Q: What are the target and the starting design?

A: The target is DNA mismatch repair protein MutS from a Planctomycetota bacterium: MLKVDLHDVARDGAAIERALREAFEEAERLRVKCLQIVHGKGTGQLKRRVDRFLKEPQVKAVTRNIDHDSRNWGRLFIYFRWPERNRA

The starting nanobody, numbered sequentially along its chain, is: EVQLVESGGGLVQPGGSLRLSCAASGSISSSAVMAWYRQAPGKGRELVAGISGSRVTYYADSVKGRFTISRDNAKNTLYLQMNSLRPEDTAVYYCAFTEGGLGASLDDYYWGQGTLVTVSS

In silico complex, binder last:
Amino acid sequence: MLKVDLHDVARDGAAIERALREAFEEAERLRVKCLQIVHGKGTGQLKRRVDRFLKEPQVKAVTRNIDHDSRNWGRLFIYFRWPERNRA
Amino acid sequence: EVQLVESGGGLVQPGGSLRLSCAASGSISSSAVMAWYRQAPGKGRELVAGISGSRVTYYADSVKGRFTISRDNAKNTLYLQMNSLRPEDTAVYYCAFTEGGLGASLDDYYWGQGTLVTVSS
């Protein structure tokens, strides 16, 4: 399980973006099935930044679905679909 | 020149807990990836848990929910809290770092000497 925890950097937009991009790079390198993103419950500003990041075309291209945890809205789960590296 | 020194291994009963520490001496970039690998007798090294300096963590499926990795950048120290230990966790545990990613080639890592964890009755 790969996880990125953003809740304690909520006031630093550059750190948030860097952490998200690093998490997706690691997810691709390891070809994980799922990434947990912890954004916390605060004012919702961090969640909106995460949601904006998830709408980027290159992110959507590798995202199979997103589970917005109804029991804990301070986190979400990205389930991936990775392209094949070789023709079979 | 960087040196990694693991500590905290030992003999523990099934269901027990241990906390491993890895102190780094010398210069390690705050952006370096640090990880714990383990090697059971007769097997290759496997990635157990990893942490990026950007708050990204990874756990192998075999340890998820039982092990917790953490890093103290001010002290250049990496930790692995191991709970609910099983005989299958018996291995030499290695601290490692790389400027690459968590899934980088083993040749891209700098390695500690290892600390033995034995889980047995």

All structures and outcomes here are computed, and none has been measured.

Q: What does V33→Y, in the binder's CDR1, do in round 1?

A: Predicted binding is essentially unchanged, so V33 stays. Valine only grazes the target's E26, whereas tyrosine lies against E22 and E26 and hydrogen-bonds to both. The added contacts bring no clear benefit.

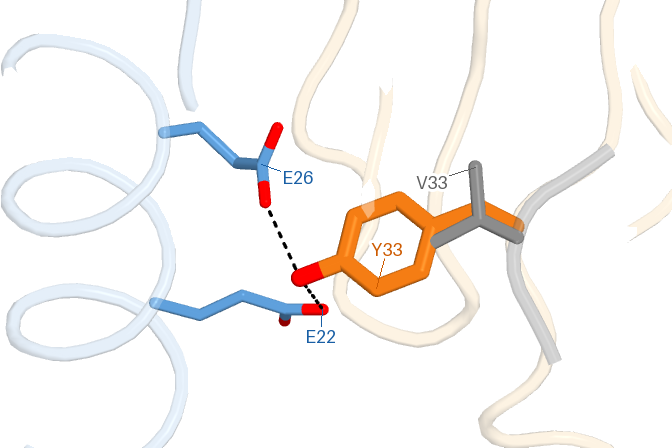
V33→Y beside target E22 and E26, with the old side chain gray, the new one orange and target residues blue. Throughout, dashed lines are the polar contacts of just the one model drawn; the discussion ignores those that don't recur across predictions.

Q: Round 2 pairs S52→D with Y58→Q in CDR2. How does that fare?

A: It underperforms in silico, with no reliable binding mode. S52 hydrogen-bonds to the target's E22, which could repel aspartate. Y58 rests on the target's L2, L30 and V32, a hydrophobic patch less suited to glutamine. Either mutation could be responsible.

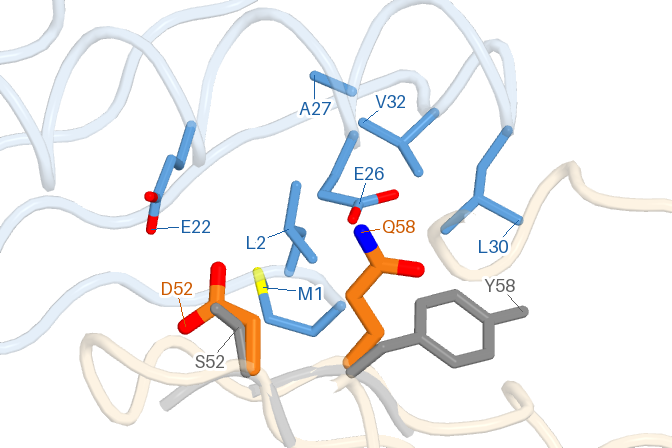
S52→D and Y58→Q, overlaid on the parent pose near target L2, E22 and L30.

Q: And G101→S, in CDR3, for round 3?

A: It scores below the parent sequence, and its placement is uncertain. G101 sits at the fringe of the target's E26 and R29. The loop may need glycine's backbone freedom.

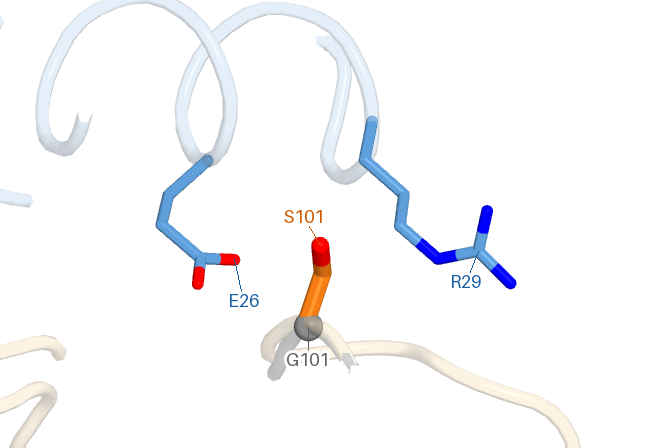
G101→S near target E26 and R29.

Q: What happens in round 4, with S54→F and R55→D?

A: Predicted binding is reduced, and no dependable complex emerges. S54 has no stable contact, but R55 forms a salt bridge with the target's D8 and touches D5 and V9. Aspartate would face two acids there, though the bulky phenylalanine may also matter.

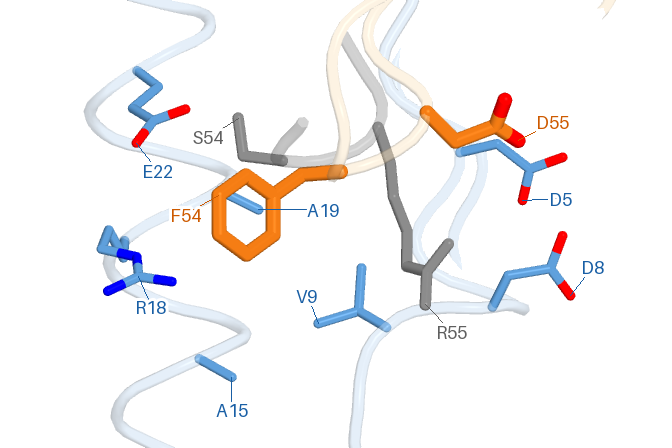
S54→F and R55→D near target D5, D8 and A19.

Q: How about L102→E in round 5?

A: It comes out behind in the prediction and lacks a trustworthy pose. L102 leans on the target's E26 and L30, with a backbone hydrogen bond to E26. Glutamate probably fits poorly between an acid and a hydrophobic side chain.

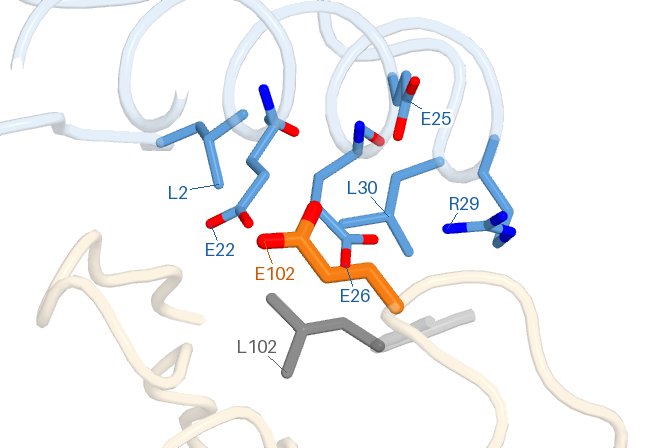
L102→E, overlaid on the parent pose by target E26 and L30.

Q: Round 6 combines Y58→I and G101→P. What is the result?

A: The pair underperforms in silico, leaving the binder's position unresolved. Isoleucine may not cover the target's hydrophobic patch as tyrosine's ring does, and proline would restrict CDR3. Their effects cannot be separated.

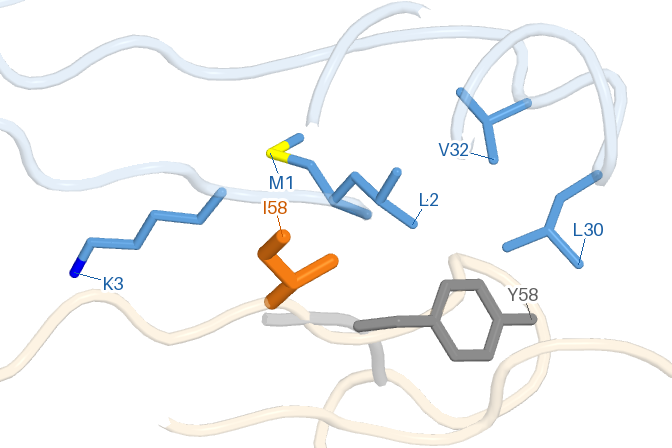
Y58→I near target L2, L30 and V32.

Q: What do R55→Y, Y59→L and L102→I do in round 7?

A: Together they outperform the starting design in silico and become the parent sequence. Y55 lies against the target's D8, giving up arginine's salt bridge and its backbone bond to D5. L59 keeps the backbone bond to M1, and I102 preserves leucine's contacts. Nearby, binder V56 gains contact with E22 and E26, and T57 adds a hydrogen bond to K3's backbone. The fit may be closer, but no single mutation can take the credit.

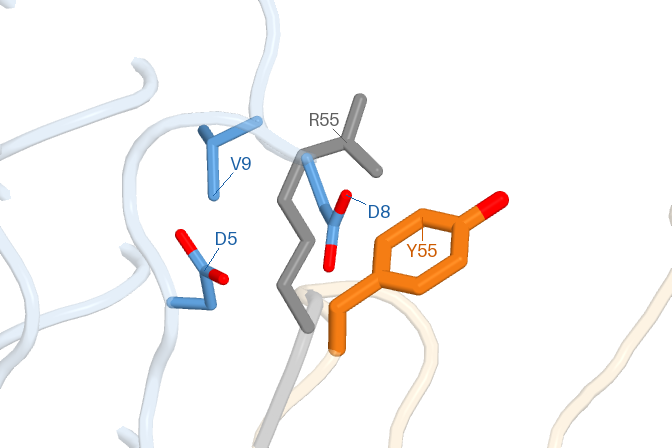
R55→Y beside target D5, D8 and V9.

Q: Where does T57→W lead in round 8?

A: Predicted binding is reduced. T57 pairs its backbone with the target's K3, like a neighboring β-strand. With tryptophan the binder sits differently, and W57 touches the target's A61 and P83, suggesting that the large ring disfavors the original arrangement.

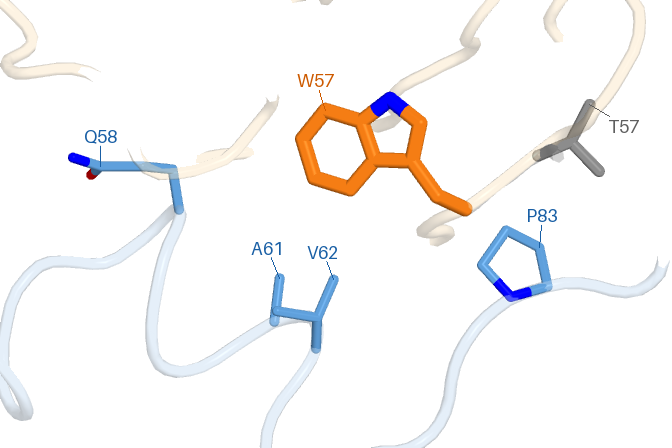
T57→W near target A61 and P83, with the parent binder superimposed on the variant.

Q: Round 9 brings S54→Y, L59→Y and I102→F. How do they compare?

A: They score far below the parent sequence. Y54 spreads over the target's R18, A19 and E22 but loses the hydrogen bond that serine makes to E22 in the parent. Y59 still bonds to M1, F102 also reaches L2, and binder V56 loses contact with E26. These modest shifts do not explain so large a drop.

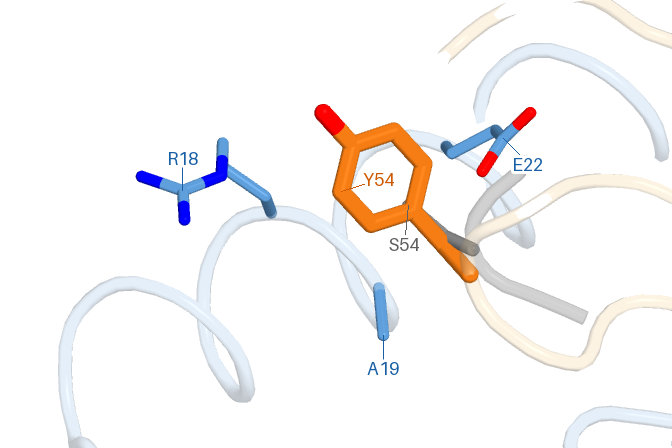
S54→Y beside target R18, A19 and E22.

Q: And T57→I in round 10?

A: It comes out behind in the prediction. The backbone pairing with the target's K3 survives, but isoleucine has no hydroxyl for the second hydrogen bond. Binder Y55 also takes over A19 and E22 from S54. Threonine's small, polar side chain seems better suited to this strand edge.

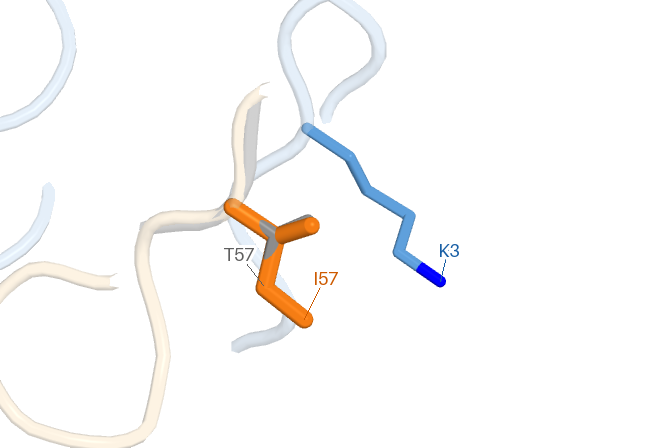
T57→I beside target K3.

Q: What comes of S54→I, L59→Y and G101→N in round 11?

A: Predicted binding is sharply reduced, with no credible pose. Isoleucine cannot reproduce S54's hydrogen bond to the target's E22, and asparagine may constrain CDR3. Y59 restores the starting residue, whose backbone bonds to M1 too. The cause remains unclear.

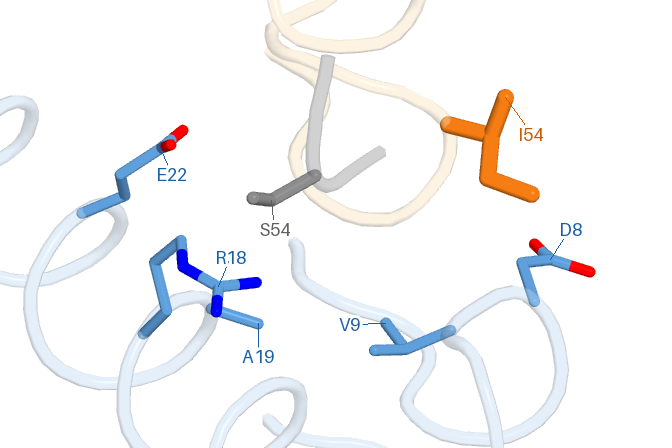
S54→I, overlaid on the parent pose near target A19 and E22.

Q: How does round 12 go, with T57→G and I102→A?

A: The variant scores far below the parent sequence and cannot be placed reliably. Glycine could loosen the strand paired with the target's K3, while alanine offers much less surface to E26 and L30.

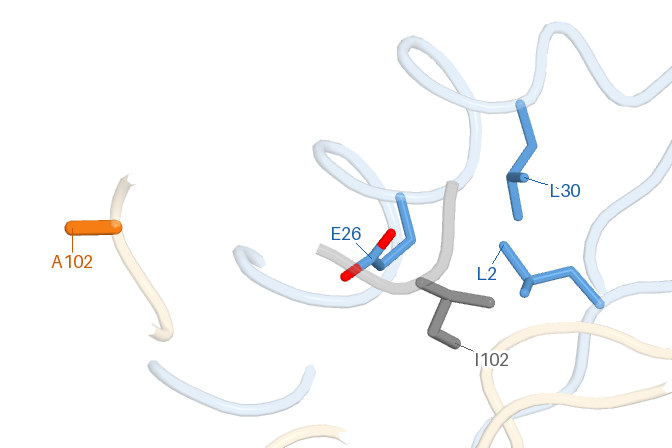
I102→A, overlaid on the parent pose near target L2, E26 and L30.

Q: What about Y55→S, V56→G and G103→S in round 13?

A: They underperform badly in silico, and the binding mode is undefined. V56 nestles among the target's L2, V4, E22, A23 and E26, so glycine would probably leave a gap. The ring against D8 goes too, and serine replaces a glycine that only brushes L30. Any of the three could contribute.

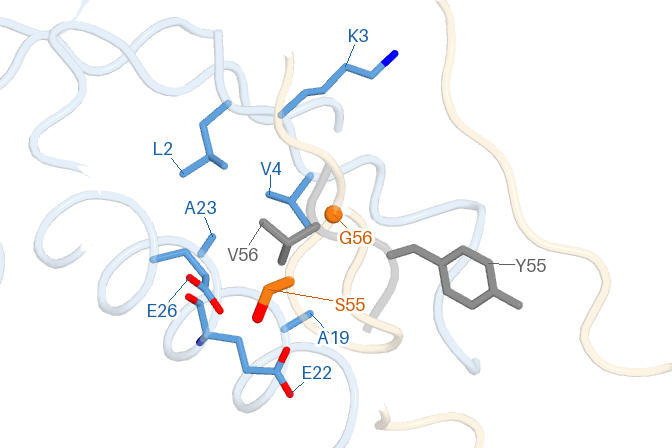
Y55→S and V56→G, overlaid on the parent pose near target V4, E22 and A23.

Q: Round 14 has V33→K and L59→M. What follows?

A: Predicted binding is about the same, and neither is kept. K33 only skims the target's E22 and E26, forming no salt bridge. M59 retains the bond to M1, which uses the backbone and so plausibly tolerates different side chains.

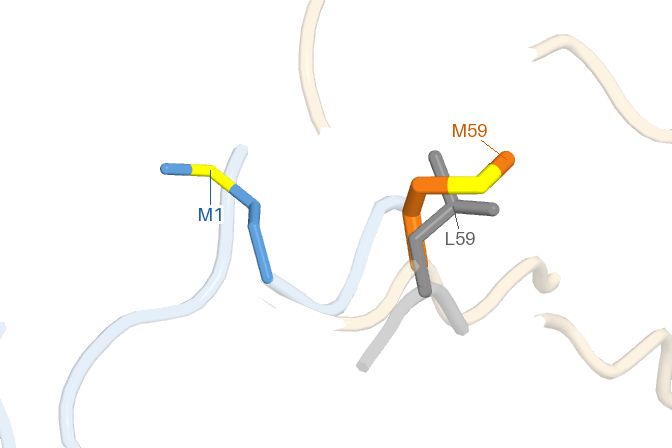
L59→M beside target M1.

Q: And Y58→R in round 15?

A: It falls far behind in the prediction, without a convincing complex. Y58 covers the target's L2 and L30 in the parent sequence. A flexible, charged arginine is probably a poor substitute for a ring on that nonpolar surface.

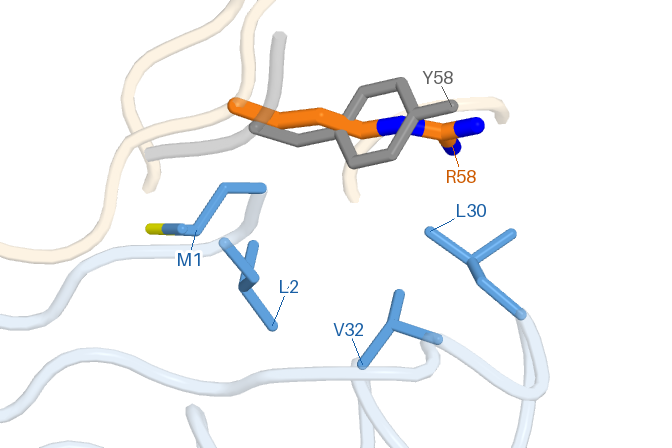
Y58→R near target L2, L30 and V32.

Q: What is the effect of V56→I with A104→Q in round 16?

A: Predicted binding is improved, and both mutations enter the parent sequence. I56 keeps the target's V4, E22 and A23 but loses L2 and E26. Q104 just reaches R29, where alanine has no lasting contact. Binder Y55 bonds to D5's backbone and replaces S54 at A19 and E22, while T57 loses its extra bond to K3. Round 10 shows similar shifts with the opposite outcome, so they alone do not explain the gain.

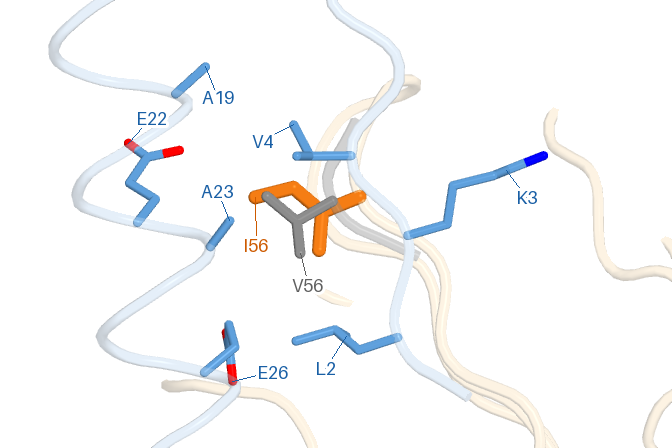
V56→I among target V4, E22 and A23.

Q: How do I56→M, T57→M and I102→R fare in round 17?

A: They score far below the parent sequence. The binder relocates: M57 meets the target's K41, K47 and W73, while M56 and R102 make only glancing contact. Altering three anchors at once apparently undermines the original site.

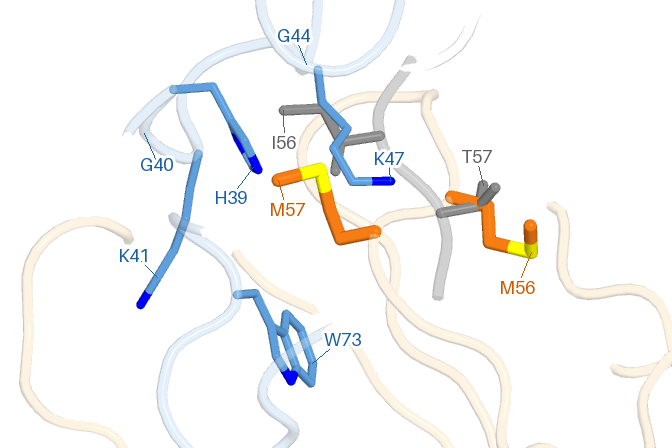
I56→M and T57→M near target K41, K47 and W73, with the parent binder superimposed on the variant.

Q: What does S52→R do in round 18?

A: It comes out ahead in the prediction and is carried forward. Serine by now hardly reaches the target's E26. Arginine lies along E22 and E26 and forms salt bridges with both and with E25. Matching this acidic helix face appears to outweigh the nearby positive charge of the target's R29.

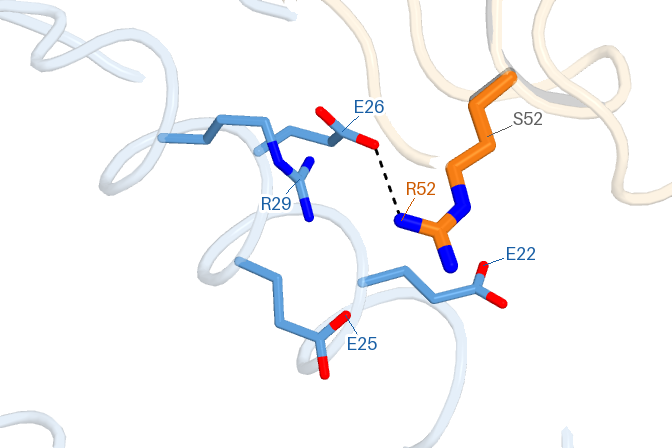
S52→R among target E22, E25, E26 and R29.

Q: And G101→R in round 19?

A: It underperforms in silico, so glycine stays. Where G101 makes slight contact, arginine lies against the target's E25, E26 and R29 and forms a salt bridge with E25. Those gains do not explain the decline, but every variant replacing G101 falls behind, consistent with a backbone preference.

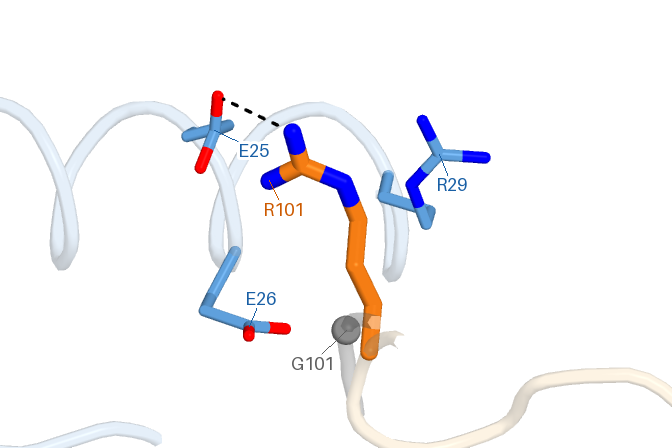
G101→R beside target E25, E26 and R29.

Q: Which design is best overall?

A: The round 18 design scores far above the start, with a confidently predicted interface. It carries S52→R, R55→Y, V56→I, Y59→L, L102→I and A104→Q: EVQLVESGGGLVQPGGSLRLSCAASGSISSSAVMAWYRQAPGKGRELVAGIRGSYITYLADSVKGRFTISRDNAKNTLYLQMNSLRPEDTAVYYCAFTEGGIGQSLDDYYWGQGTLVTVSS

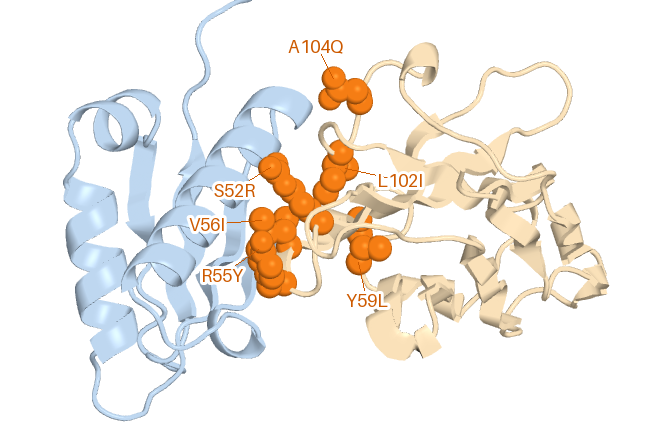
The final complex, with the target pale blue, the binder pale orange and side chains that differ from the start as orange spheres.

Q: What does this target want from a binder?

A: The predictions favor a CDR2 whose backbone at 55, 57 and 59 pairs with the target's D5, K3 and M1, with framework K64 also touching M1. Position 57 does best as threonine, while 59 appears more tolerant. They favor a branched hydrophobic residue at 56 against the target's V4 and A23, tyrosine at 58 over L2, L30 and V32, and leucine or isoleucine at 102 against E26 and L30. Arginine at 52 suits the target's glutamates, and Y55 hydrogen-bonds to E22, though its benefit is never isolated.

They disfavor replacing T57 or G101, or putting charge at 58 or 102. Bulk at 54, acids at 52 or 55, and shrinking 56 or 102 also look unfavorable, although that evidence comes only from combined mutations.